Client: Here is my target, an anti-sigma factor from Rhodococcus: MTTFDRSISTPLTRMAELTVPAVPSQLGVLRAVTRLGARQLRLSNDARADLVLAVDEAAGTLLGIARSPSSLSCTLEITTGEVFTAAVSATAREPLGPTTCSFEWFVLQALVDGVTVEQCPQVGNDNWSVRIVLEKALGTA

My starting design is a 67-residue minibinder: SNLDAIASAYKKGKALLEGYDKWLERRYESLKGMSEEDRELVLFRMEKVAEPVEVVKEAVEAIEKAQ

Computed backbone of the complex, before any changes:
């Protein structure tokens, strides 16, 4: 039974991955890559600014708990047709807690459509793997 | 109780407003290290963060006036 699987005008999915030292001076690289991705999708100035600020906030939040020295990793995924996803991760000395994220969490929720935290303790040490996933629905008009 | 819920919401609202003030200080400080393009984007969108904060300010003020 052959299906009519048409990827019906769906844009090609794209990914960017980068890893930088977990220090404040490297946040500009994350902002630049996010800005370039948003330009390729021809997002409105508003949506582009929202994404850049959201990535900056998420990465800055992770810097506050990151081991020293360590790296920030960022993955940008452009789901064909509808959704931009940015995921920022770090090796942290502690998990994100409600009180450490109260206003920053509010900021992220004001800028994007979905915010998810994925965190777990690493095996064999006192570190945590912490990842913040940001989703922005981009509209087709 | 309803009074406990209102008191809890008021306390959370006041804490959020204090967090906003601290967040603003951090944002203005971080702008010093940004490129001109990044600075313009961040400043432009800080107003989007202010919109829901204004809603919280109005709610807190309403509770205070009802005292």
């Amino acid at each position: 039974m052959t299906t009519f699987d048409r990827s019906i005008s769906t844009p090609l999915t794209r990914m960017a991955e980068l890893t930088v030292p977990a220090v404040p001076s490297q946040l500009g690289v994350l902002r630049a890559v996010t800005r370039l991705g948003a330009r390729q999708l021809r997002l409105s100035n508003d949506a582009r600014a929202d994404l850049v600020l959201a990535v900056d906030e998420a990465a800055g939040t992770l810097l506050g708990i990151a081991r020293s020295p360590s790296s920030l990793s960022c993955t940008l995924e452009i789901t064909t047709g509808e959704v931009f996803t940015a995921a920022v991760s770090a090796t942290a000395r502690e998990p994100l807690g409600p009180t450490t994220c109260s206003f920053e969490w509010f900021v992220l929720q004001a800028l994007v459509d979905g915010v998810t935290v994925e965190q777990c303790p690493q095996v064999g040490n006192d570190n945590w793997s912490v990842r913040i996933v940001l989703e922005k629905a981009l509209g087709t008009a | 109780s309803n009074l406990d819920a209102i008191a809890s919401a008021y306390k959370k609202g006041k804490a959020l407003l204090e967090g906003y003030d601290k967040w603003l200080e951090r944002r203005y400080e971080s702008l010093k290290g940004m490129s001109e393009e990044d600075r313009e984007l961040v400043l432009f969108r800080m107003e989007k963060v202010a919109e829901p904060v204004e809603v919280v300010k109005e709610a807190v003020e309403a509770i205070e006036k009802a005292q």

How does it sit?

Consultant: Two binder helices lie against a largely helical site. The binder's L16, Y20, W23, V49, P52 and V53 cover the target's hydrophobic F103, F106 and V107. Salt bridges reach the target's basic R31 and R35 and acidic D50, D56 and E57. All structures and binding outcomes here are computed rather than measured.

Client: What happens to binding with Y20->E/W23->I?

Consultant: It probably deteriorates sharply, and no reliable pose emerges. Both aromatics pack against the target's F103, and W23 also hydrogen-bonds to target E57. Removing both rings likely dismantles this patch.

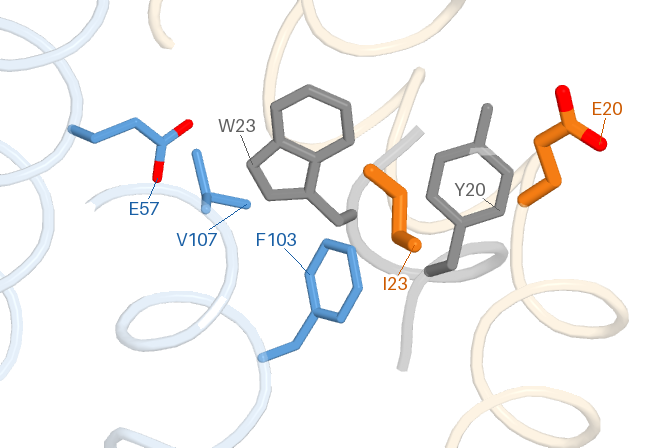
Y20->E/W23->I laid onto the starting pose near target E57, F103 and V107, with old side chains gray, new ones orange and target residues blue. In every panel, a dashed line is a polar contact in that particular model; the text follows the consensus of the predictions, so the two can differ.

Client: Is R27->K/V49->M a good idea or a bad one?

Consultant: Good: predicted affinity rises, making this candidate the parent, our best so far. K27 keeps the salt bridges to target D56 and E57. The longer M49 adds target F106 to valine's contacts with F103 and V107. Extra packing may explain the gain, though the mutations come together.

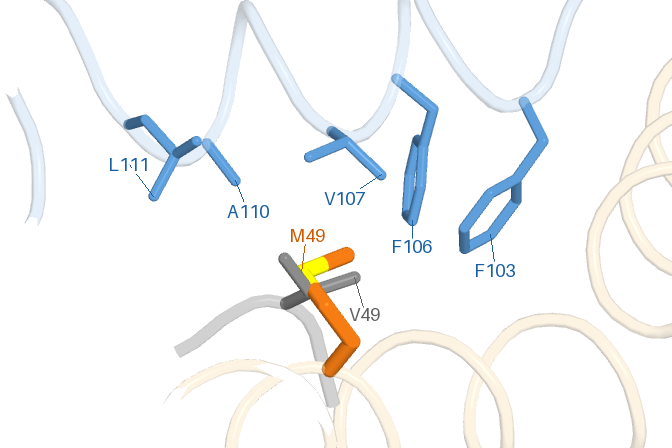
V49->M beside target F103, F106 and V107.

Client: What does L16->F/D38->E do to predicted binding?

Consultant: Decline. F16 covers the same target residues as leucine, F103 and F106, while E38 loses aspartate's salt bridges to target R31 and R35. Either could be responsible.

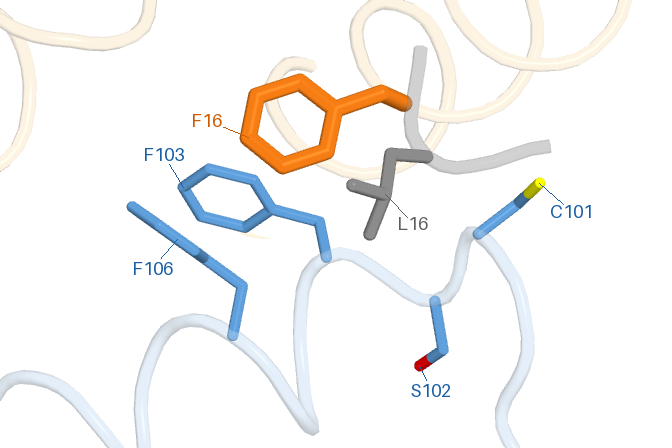
L16->F near target F103 and F106.

Client: My colleague thinks Y20->M binds more poorly than the parent. Does it?

Consultant: The prediction agrees. Methionine still meets the target's F103, so the contacts alone don't explain it. A flat ring may suit that surface better than a flexible chain.

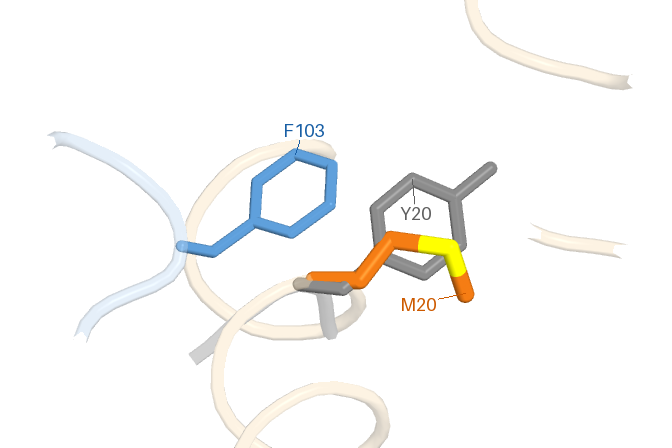
Y20->M beside target F103.

Client: Is L16->D/V42->A expected to increase affinity?

Consultant: No, a decrease is expected. Leucine packs against target F103 and F106, whereas the short, charged aspartate only grazes S102 and F103. Binder position 42 hardly reaches target L53 either way, so I suspect the lost leucine.

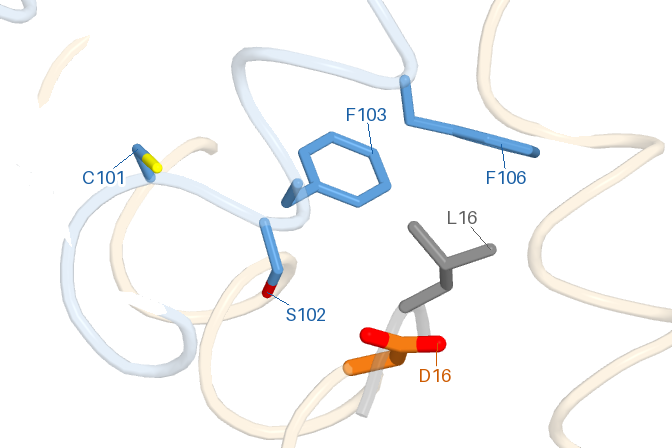
L16->D near target S102, F103 and F106.

Client: How does binding respond to M34->K?

Consultant: It probably weakens. The binder's loop methionine rests against target R31, and lysine puts a positive charge there, likely causing repulsion. Binder K27 also loses its bridge to target D56.

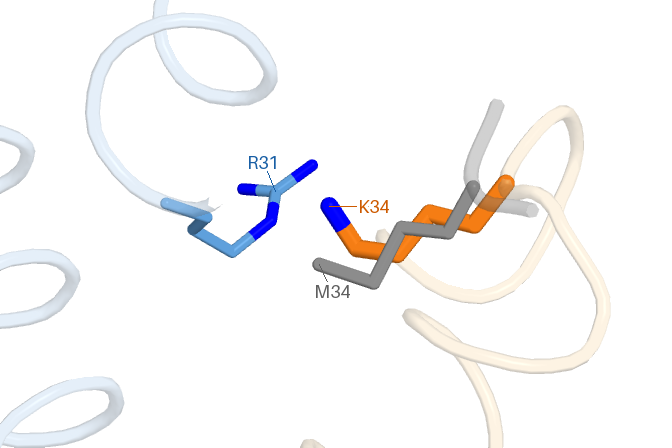
M34->K beside target R31.

Client: And R45->L, good idea or bad?

Consultant: Very good: predicted affinity rises greatly, and this becomes the parent. Arginine bridges to target D50 while lying against L53 and L111. Leucine gives up the bridge, keeps both hydrophobic contacts and adds target V107; binder M49 also reaches target A110. This spot apparently prefers nonpolar packing to a charge pair.

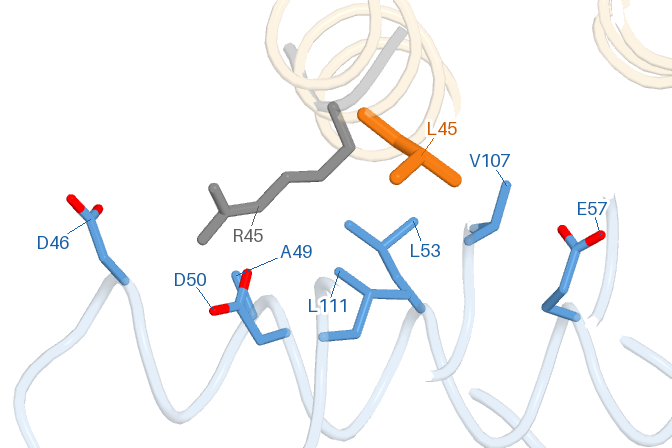
R45->L among target D50, L53, V107 and L111.

Client: Sum up the predicted effect of Y20->V/D38->R.

Consultant: A steep decline, with no dependable pose. Valine removes a ring from target F103, and arginine reverses the charge that pairs with target R31 and R35. Both plausibly hurt.

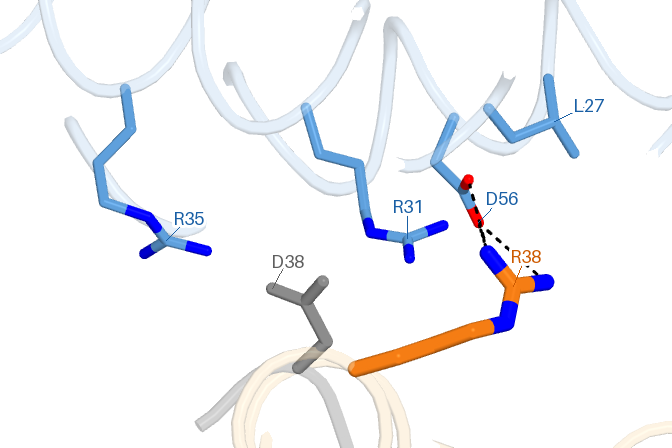
D38->R near target R31 and R35.

Client: Is my colleague right that K12->I weakens binding?

Consultant: No, predicted binding is comparable, so the parent stays. Lysine only brushes target T100, and isoleucine brushes T100 and C101. The position seems too peripheral for this swap to matter.

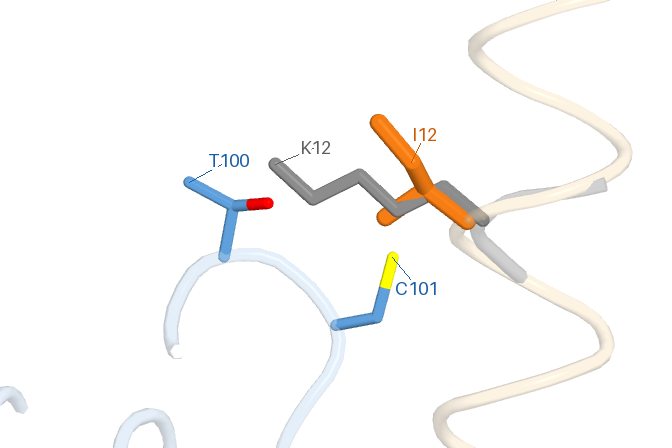
K12->I near target T100 and C101.

Client: Should E37->R raise affinity?

Consultant: No real change is expected, and we keep the parent. The salt bridge to target R35 becomes a pairing of like charges, though packing against R35 persists. That bridge apparently contributes little, perhaps because exposed, flexible side chains can adjust.

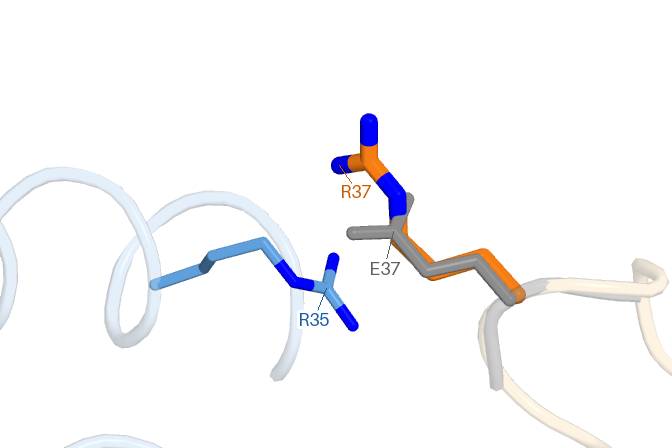
E37->R beside target R35.

Client: What happens with L41->K?

Consultant: Binding probably deteriorates. Leucine sits against the target's A49, V52 and L53, and lysine retains only A49. A charged tip seems poorly suited to this nonpolar surface.

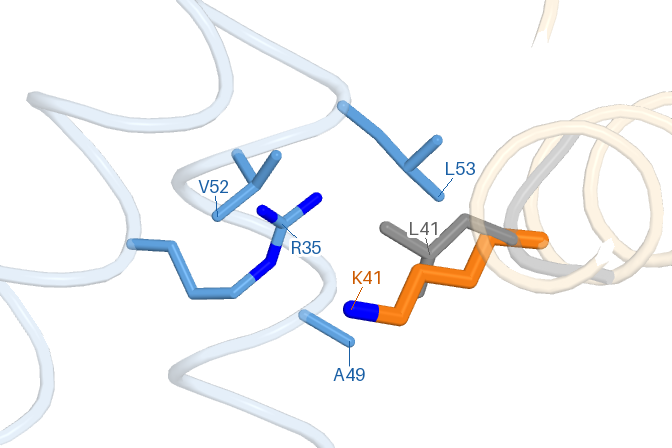
L41->K near target A49, V52 and L53.

Client: Good or bad idea: L45->F?

Consultant: Bad, as modelled binding drops. Phenylalanine touches the same target residues, L53, V107 and L111, but binder M49 loses target A110. The ring may be too bulky to let the neighboring side chains settle.

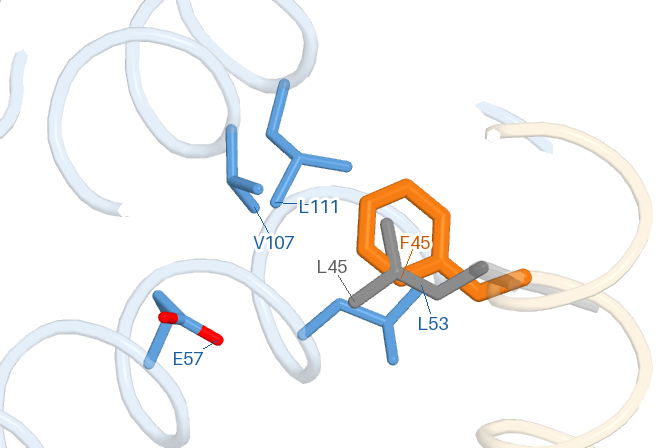
L45->F among target L53, V107 and L111.

Client: A verdict on the prediction on L16->M/G19->R?

Consultant: Decline. M16 keeps target F103 and F106. Where glycine barely reaches the target, R19 hydrogen-bonds to its T100 backbone and bridges to its E104. However, binder W23 loses packing against target E57, and M49 loses target A110. The new polar contacts may come at the expense of fit.

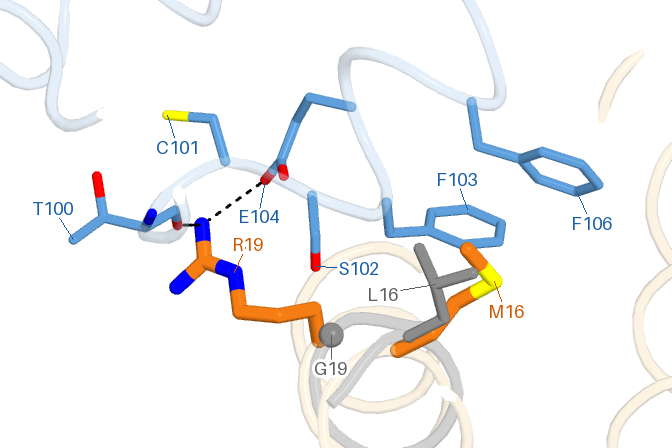
L16->M/G19->R near target T100, F103, E104 and F106.

Client: My colleague expects E37->D/D38->E to bind worse than the parent. Your opinion?

Consultant: The prediction supports your colleague. The shorter D37 loses hold of target R35, while E38 keeps the bridges to R31 and R35. Binder L41 also slips off target A49 and V52. Since E37->R is tolerated, lost packing seems a likelier cause than the lost bridge.

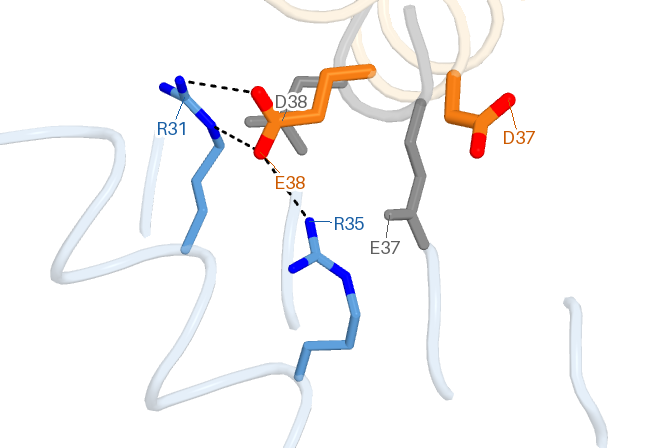
E37->D/D38->E beside target R31 and R35.

Client: Is an affinity gain expected from W23->F/D38->Y?

Consultant: No, a loss is expected. F23 keeps target F103 and V107 but lacks the indole NH that bonds to target E57. Y38 rests against target R31 without bridging to it or R35. Two polar anchors go at once, so neither takes sole blame.

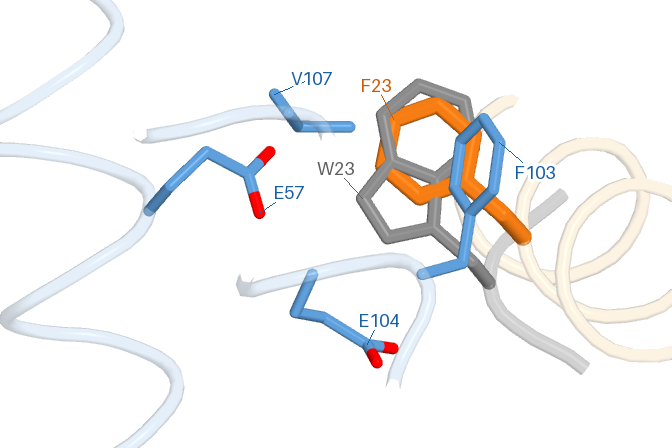
W23->F near target E57, F103 and V107.

Client: What does M49->V do to binding?

Consultant: It probably falls. Methionine spans target F106, V107 and A110, whereas valine reaches only F103. This lone reversal suggests that methionine's reach contributes to the gain with R27->K/V49->M.

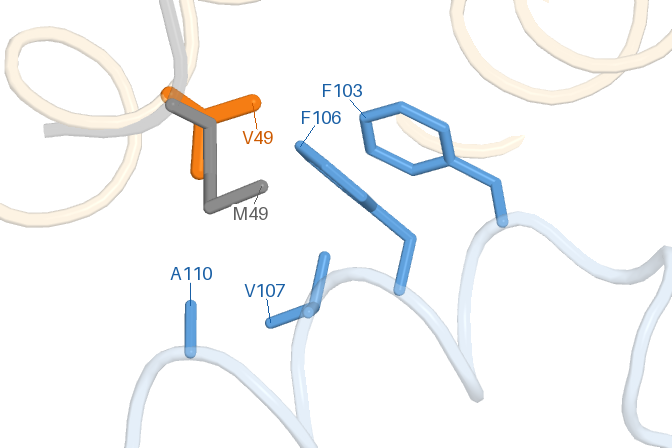
M49->V near target F103, F106, V107 and A110.

Client: Which design comes out best overall?

Consultant: The one carrying R27->K/R45->L/V49->M, with a confidently modelled interface and far better predicted binding than the start.

Its sequence is: SNLDAIASAYKKGKALLEGYDKWLERKYESLKGMSEEDRELVLFLMEKMAEPVEVVKEAVEAIEKAQ

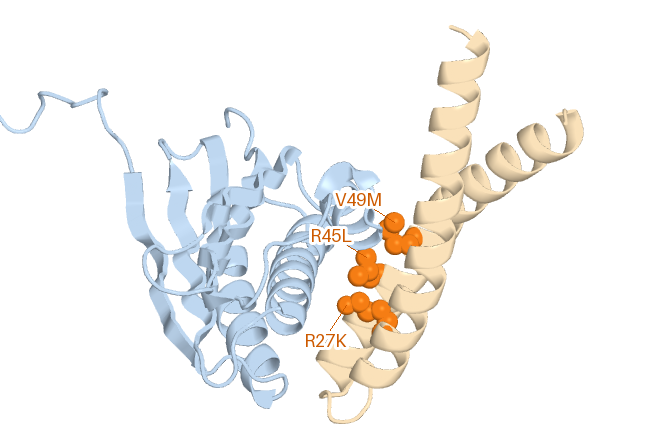
The final complex, with the target pale blue, the binder pale orange and the side chains of R27->K/R45->L/V49->M as orange spheres.

Client: So what does this target want from a binder?

Consultant: The predictions favor well-fitted hydrophobic coverage of the target's L53, F103, F106, V107 and L111. On the binder, that means leucine at 41 and 45, methionine's length at 49 and tyrosine at 20. They also favor keeping L16, W23 with its hydrogen bond to target E57, and D38 facing target R31 and R35, although those three change only in paired mutations.

Binder positions 12 and 37 tolerate the single swaps tried. Avoid positive charge at binder positions 34, 41 and 45, a bulky ring at 45, and stripping the aromatics from target F103. Here, close nonpolar fit appears to count for more than extra salt bridges.